# A minibinder for a PPOX class F420-dependent oxidoreductase

The starting design was a 90-residue helical minibinder that sat with its second and fourth helices against a PPOX class F420-dependent oxidoreductase from Actinomycetes. All structures and binding effects described here were computed, and none was measured experimentally.

Target sequence: MADLIRSAVLPDAGAALIDAPEFATLATIEPSGQPQLSVIWVQRDGGDVLFSTVQGRRKAANLERDPRATLLVYPASRPYSYLEVRGTVTFTEDPDGSLIHALATKYTGAQRWEFDAPGTPRVIGRLTPDAVVFKA

Starting binder sequence: SGDQLAELDREAKTPEDREALREYRAQYRELKEEVQEAGRTKSPEEQARIIEGRIEEVEAQIRENEGRPYKLKLLRRLLRILISALGGLV

In silico complex, binder last:
Amino acid sequence: MADLIRSAVLPDAGAALIDAPEFATLATIEPSGQPQLSVIWVQRDGGDVLFSTVQGRRKAANLERDPRATLLVYPASRPYSYLEVRGTVTFTEDPDGSLIHALATKYTGAQRWEFDAPGTPRVIGRLTPDAVVFKA
Amino acid sequence: SGDQLAELDREAKTPEDREALREYRAQYRELKEEVQEAGRTKSPEEQARIIEGRIEEVEAQIRENEGRPYKLKLLRRLLRILISALGGLV
């Protein structure tokens, strides 16, 4: 029997999904109020979810205006199990691209992400959960 | 990507594997240069089209190399990189 968990924080099974190299979908809020979706790589930092993006992209602009975000992660092999994280995103500069390099290792095995143009303004998005749903 | 390439080098057991690795290194370098240049000079739509074209090429290579497990490993690694670059995933 699959249980549904509702929490203000990441449960252990949800943290395991974030740690695995599963793709995540991030929803941000457009100026019109319409959700804008993108597929991203994610990493966990304690109870928070990190992602890398580039200053000036749509998701970054949306989050700078309205920091509310929803994240969905599910195992590709078992798409009936999932984690939903609602929360707010804050940004930190990442001039060395430390997060995108770590994510490249996690998802592709490469030691570095070498596909940015020189000078790409990388930032770290930190999603701090305030409501979590996990279905096994 | 030096440490990861060293691991792939250690895993190349046969002359065929080593040739596949040499081809992979060349293809990786070419893709890197092409994607970086597109990021500087092309619209997001044009960037996506370039990456989609390269995805199709790698998928064809995968189909052509059934029965070559080491080469398929390398090609699937390229495919993951390209898919991840598409649409701003990274």

Helix 2 lay along a target loop bearing Glu114 and Phe115. Helix 4 met the same loop at Trp113 and extended toward target Trp41 and Arg57, while the binder's N-terminal loop rested near target Gln111. Each variant was made from the running best and compared with it, and its mutations were carried forward only after a predicted gain.

## The C-terminal end and helix 2

G88P with V90E gave a predicted loss. Binder Gly88, in helix 4, had hydrogen-bonded through its backbone to target Arg57, which Val90 in the terminal loop only grazed. The variant could not be placed reliably on the target. Proline may have distorted the helix, but its effect was not isolated.

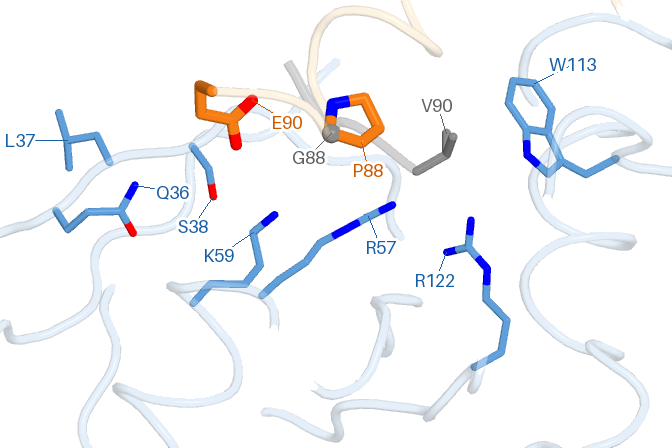
G88P and V90E, laid onto the earlier pose near target Arg57, Lys59 and Arg122, with old side chains gray, new ones orange and target residues blue. In every panel, a dashed line is a polar contact in that particular model; a bond that most other predictions lack is treated as absent in the text.

Y28E in helix 2 led to a predicted loss. The tyrosine had hydrogen-bonded to target Glu114 and packed against Phe115. The new pose was uncertain, though glutamate would plausibly give up the ring's packing and bring a negative charge near Glu114.

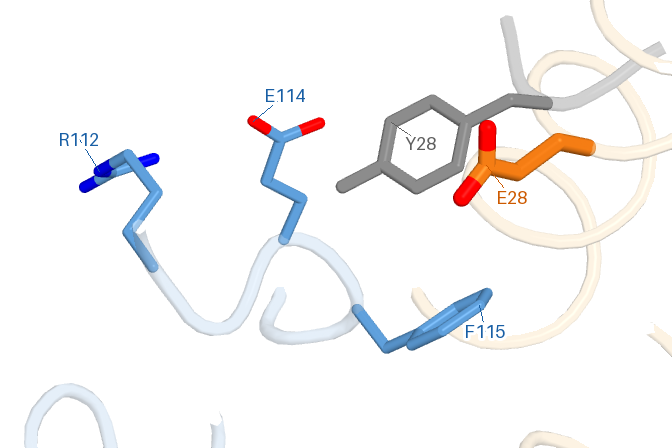
Y28E beside target Arg112, Glu114 and Phe115.

For Q36F, the prediction was a loss. Binder Gln36 had hydrogen-bonded to the target backbone at Glu114 and Asp116 while resting against Phe115 and Ala117. A phenyl ring cannot make such bonds, which may explain why no dependable pose emerged.

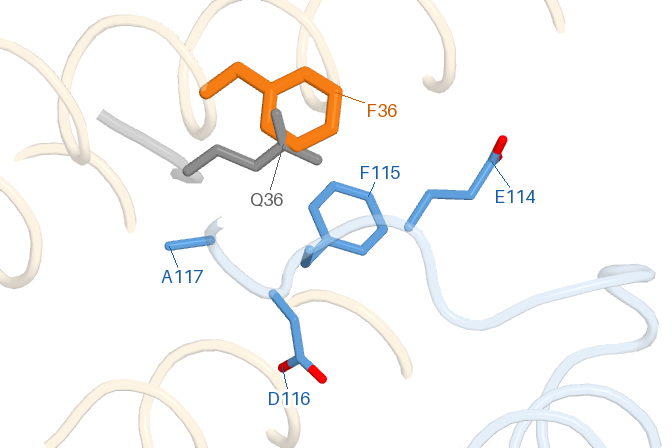
Q36F beside the target loop from Glu114 to Ala117.

## The N-terminal loop and helix 4

S1N left predicted binding essentially unchanged. Binder Ser1 had only brushed the target loop, whereas asparagine hydrogen-bonded to target Glu114. An exposed bond at a chain end may add little because it competes with water.

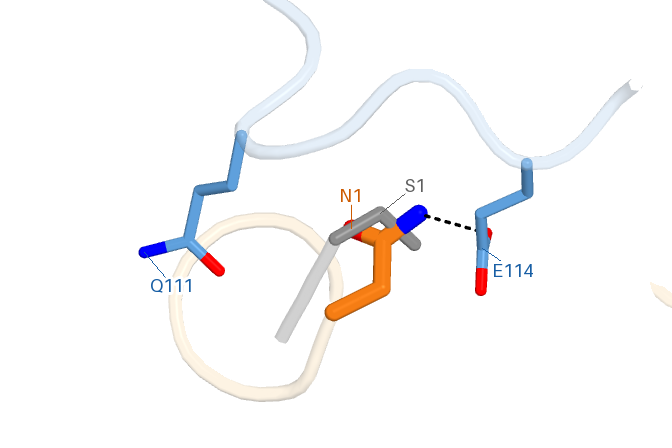
S1N near target Gln111 and Glu114.

Combining Q4M with I81W produced a large predicted loss. Binder Gln4 had leaned on target Gly109 and Ala110, and Ile81 of helix 4 had fitted among target Thr108, Trp113 and Phe115. Tryptophan may have been too bulky for that space, but with paired mutations and no trustworthy pose, the cause remained open.

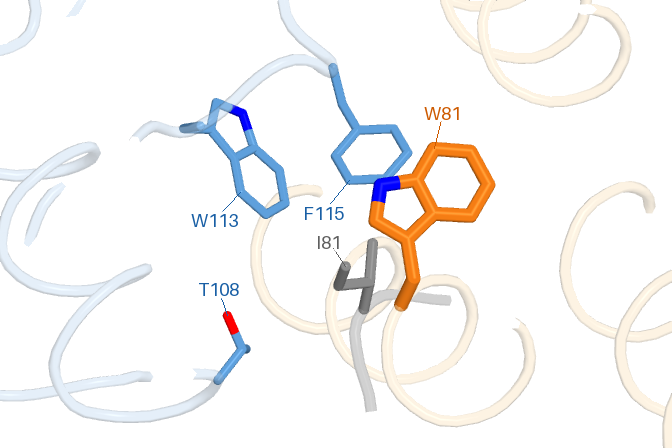
I81W among target Thr108, Trp113 and Phe115.

D3S with R77H was about neutral. Binder Asp3 had packed against target Gln111 and bonded to it through the backbone, while serine scarcely reached it. In helix 4, histidine bonded to the backbone of target Thr108 where arginine had bonded to that of Gly109, perhaps serving the same purpose. Binder Ser84 also lost its hydrogen bond to target Trp41.

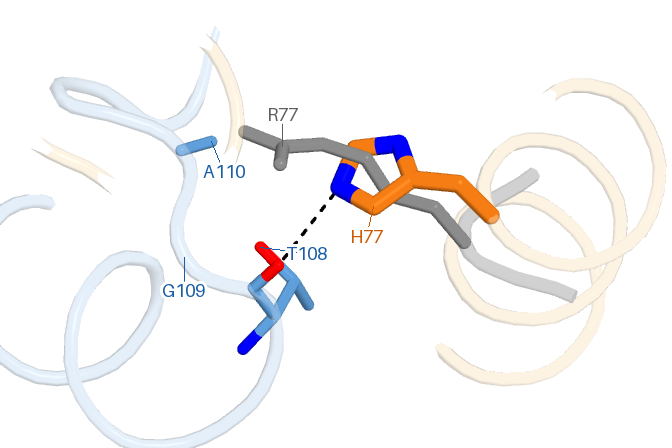
R77H beside target Thr108, Gly109 and Ala110.

A85F resulted in a predicted loss. The alanine's methyl group, on helix 4, had sat directly against target Trp113. The variant's placement was unresolved, but a phenyl ring probably needed more room than this close approach allowed.

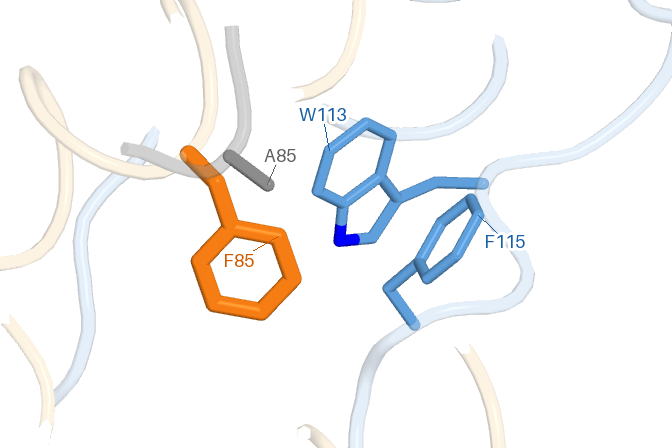
A85F near target Trp113 and Phe115.

## The margins of the interface

Together, A6P and L31I gave a predicted gain and became part of the running best. Binder position 6, in helix 1, had no lasting target contact with either side chain, and position 31, in helix 2, stayed at the fringe of target Phe115. Elsewhere, binder Leu5 came to pack against target Gln111 and binder Arg40 against target Pro118, while binder Ser84 lost its bond to target Trp41. The mutated residues' own contacts did not explain the gain, which may have been indirect.

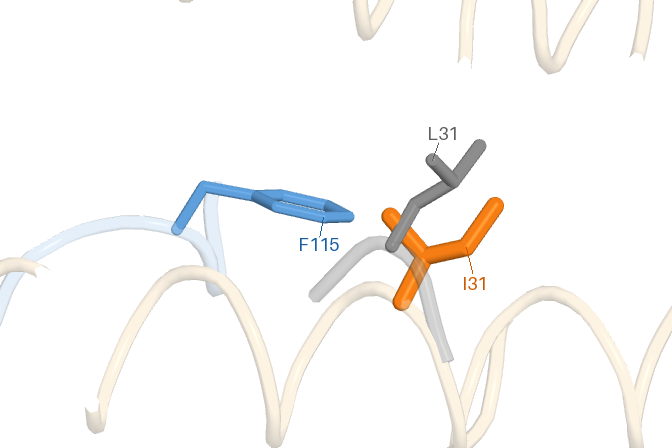
L31I next to target Phe115.

The variant carrying G2H and R77S showed a predicted loss. In the running best, Arg77 had hydrogen-bonded to the target backbone at Thr108 and Gly109; serine made no persistent contact. Binder His2 gained packing against target Ala110, and binder Lys32 a salt bridge to target Glu114, but binder Leu5, Tyr28 and Ile81 each lost some packing. Serine was probably too short to hold the target backbone, although G2H could have contributed.

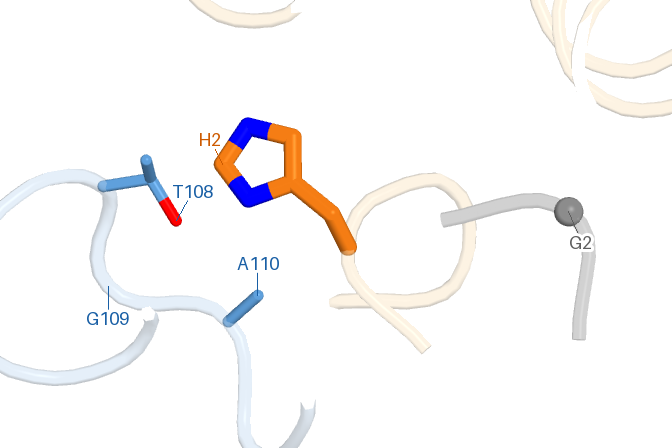
G2H near target Thr108, Gly109 and Ala110, with the old binder laid onto the new pose.

## Helix 4 and the target's basic patch

D3P and L89E made little predicted difference. Binder position 3 was by now marginal, and it stayed so as proline. Binder Leu89 had packed against target Phe23, Val39 and Trp41, sharing a backbone hydrogen bond with the last. Glutamate instead touched target Ser38, bonded to the Val39 backbone and used its own backbone to engage Arg57 and Lys59. The new polar contacts may have roughly offset the lost hydrophobic ones.

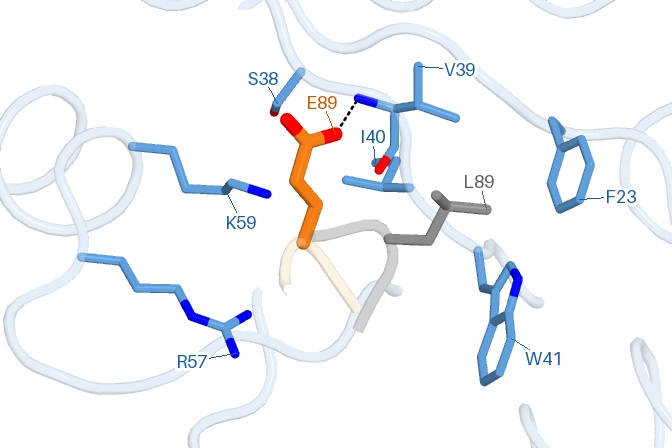
L89E among target Phe23, Ser38, Val39, Trp41, Arg57 and Lys59.

R80L with G88D brought a large predicted gain, and both were carried forward. Binder Arg80 had packed against target Thr108 and bonded to its backbone; leucine gave up the bond, kept the packing and reached target Phe23. Binder Gly88 had only skimmed the surface in the running best, whereas aspartate formed salt bridges with target Arg57 and Arg122, plus a backbone hydrogen bond to Arg57. That attraction presumably outweighed repulsion from nearby target Asp116. Hydrophobic packing and charge pairing could both have helped, in unknown proportions.

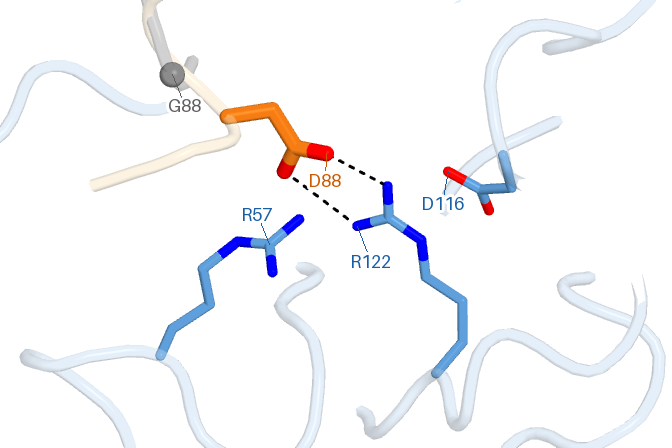
G88D beside target Arg57, Asp116 and Arg122.

D88R caused a large predicted loss. Arginine kept the backbone bond to target Arg57 and added packing against Trp113, but the salt bridges gave way to positive charge beside Arg57 and Arg122. Binder Val90 also lost its backbone bond to target Lys59. Made alone, this reversal was good evidence that the site preferred negative to positive charge.

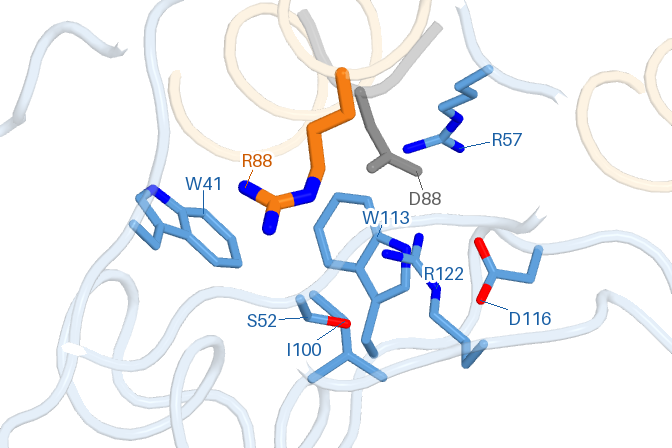
D88R among target Arg57, Trp113, Asp116 and Arg122.

## Along the target loop

Pairing D3S with Q36F ended in a large predicted loss. Binder position 3 lost its faint contacts, and position 36 exchanged a hydrogen bond to the target Glu114 backbone for packing against Pro118. Because Q36F had been unfavorable alone and D3S tolerated in another pair, the phenylalanine was the likelier cause.

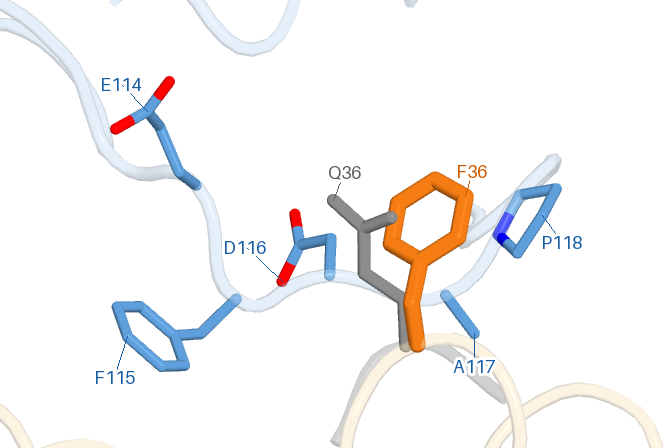
Q36F beside the target loop from Glu114 to Pro118.

L5S yielded a predicted gain and joined the running best. In the binder's N-terminal loop, leucine had rested against target Ala110 and Gln111. Serine hydrogen-bonded to the target backbone at Gly109 and Gln111, and binder Asp3 settled against target Ala110. A small hydroxyl-bearing side chain apparently suited this accessible backbone better than a hydrophobic one.

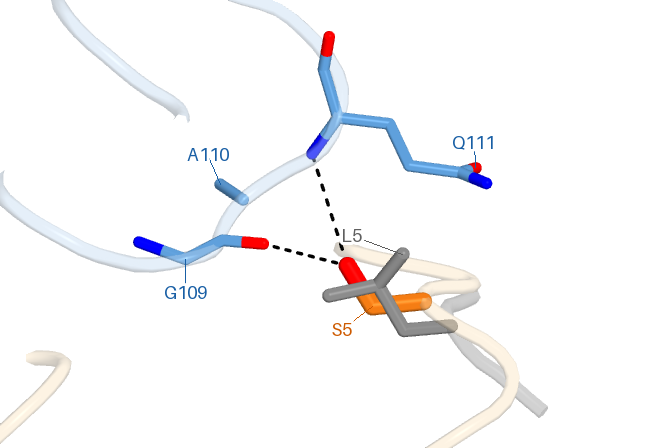
L5S beside target Gly109, Ala110 and Gln111.

## The helix faces and chain ends

With G39A and V90D, predicted binding stayed about level. The added methyl group in helix 2 turned a glancing contact with target Ala117 into packing. Binder position 90 kept its bond to target Lys59, and since that bond used the binder's backbone, the side chain may have mattered little.

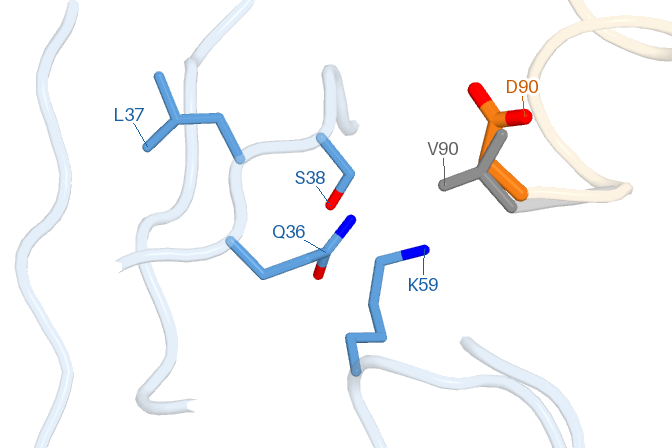
V90D near target Gln36, Leu37, Ser38 and Lys59.

I31F plus R77H came out as a predicted loss. Binder position 31 still hardly met target Phe115. Binder His77 bonded to the target Thr108 backbone and packed against Thr108 and Ala110, but the bond to Gly109 disappeared, as did the hydrogen bonds from binder Ser5. Histidine had been tolerated earlier, so it may have conflicted with the newer Ser5 arrangement, or Phe31 may have crowded the binder's helices.

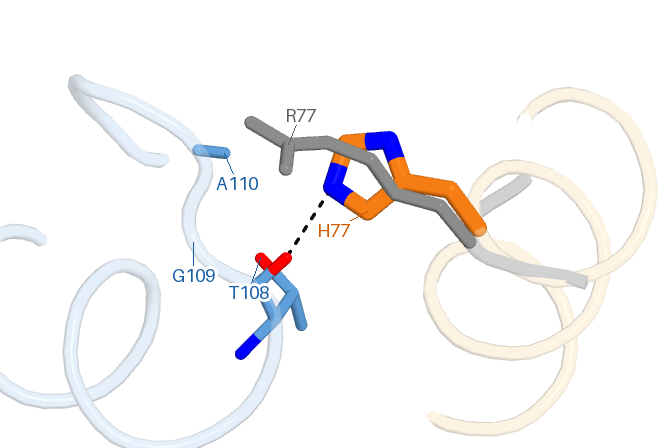
R77H near target Thr108, Gly109 and Ala110.

G2E had no appreciable predicted effect. Glutamate, like glycine, remained at the edge of target Glu114. Binder Ser1 gained a hydrogen bond to that residue while binder Asp3 lost its packing against target Ala110, suggesting only a minor rearrangement.

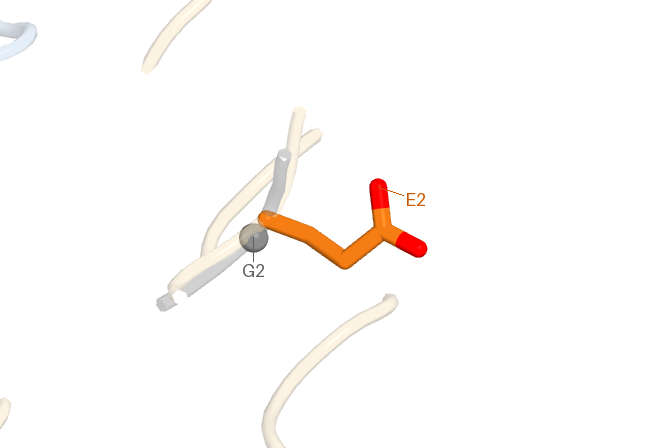
G2E, with no target residue close enough to be drawn.

Y28Q and S84M together gave a predicted loss. Glutamine at binder position 28 lost the tyrosine's hydrogen bond to target Glu114 and nearly all its packing against Glu114 and Phe115. Binder Met84 kept serine's packing against target Trp41 and reached Trp113, and binder Lys32 and Gln36 also gained contacts. In light of Y28E, removal of the ring was the more plausible cause, although methionine was never tested alone.

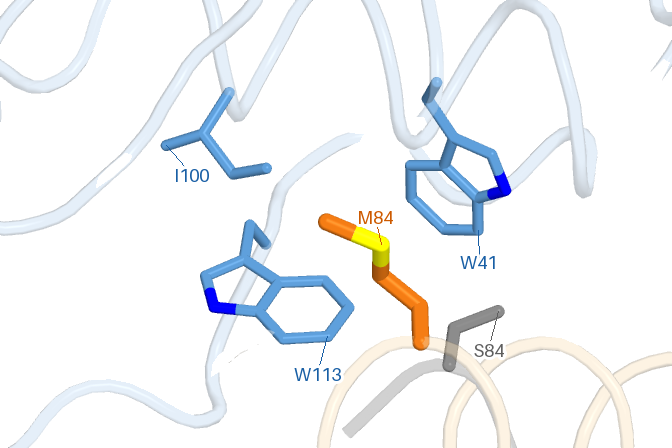
S84M among target Trp41, Ile100 and Trp113.

## The whole interface

The best design overall carried L5S, A6P, L31I, R80L and G88D. It showed a large predicted gain over the start, and its interface was modelled with confidence.

Final binder sequence: SGDQSPELDREAKTPEDREALREYRAQYREIKEEVQEAGRTKSPEEQARIIEGRIEEVEAQIRENEGRPYKLKLLRRLLLILISALGDLV

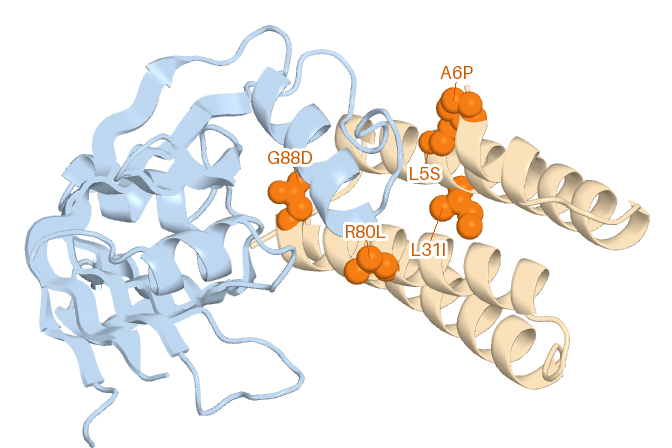
The final complex, with the target pale blue, the binder pale orange and side chains that differ from the start as orange spheres.

The predictions favored a close hydrophobic fit around target Trp113 and Phe115, supplied by binder Tyr28, Val35, Ile81 and a small Ala85, with Lys32 alongside. Binder Leu80 extended this surface to target Phe23, and binder Ser84 rested against target Trp41. Around it, they favored side chains able to hydrogen-bond to the target backbone, namely binder Ser5, Gln36 and Arg77, and an acidic residue at binder position 88 facing target Arg57 and Arg122.

The clearest things to avoid in the binder were positive charge at 88, phenylalanine at 36 or 85, and replacing Tyr28 with a smaller polar residue. Tryptophan at 81, proline at 88, serine at 77 and phenylalanine at 31 were also suspect, though each appeared only alongside another mutation. Changes to the binder's first three residues and its last offered little predicted benefit.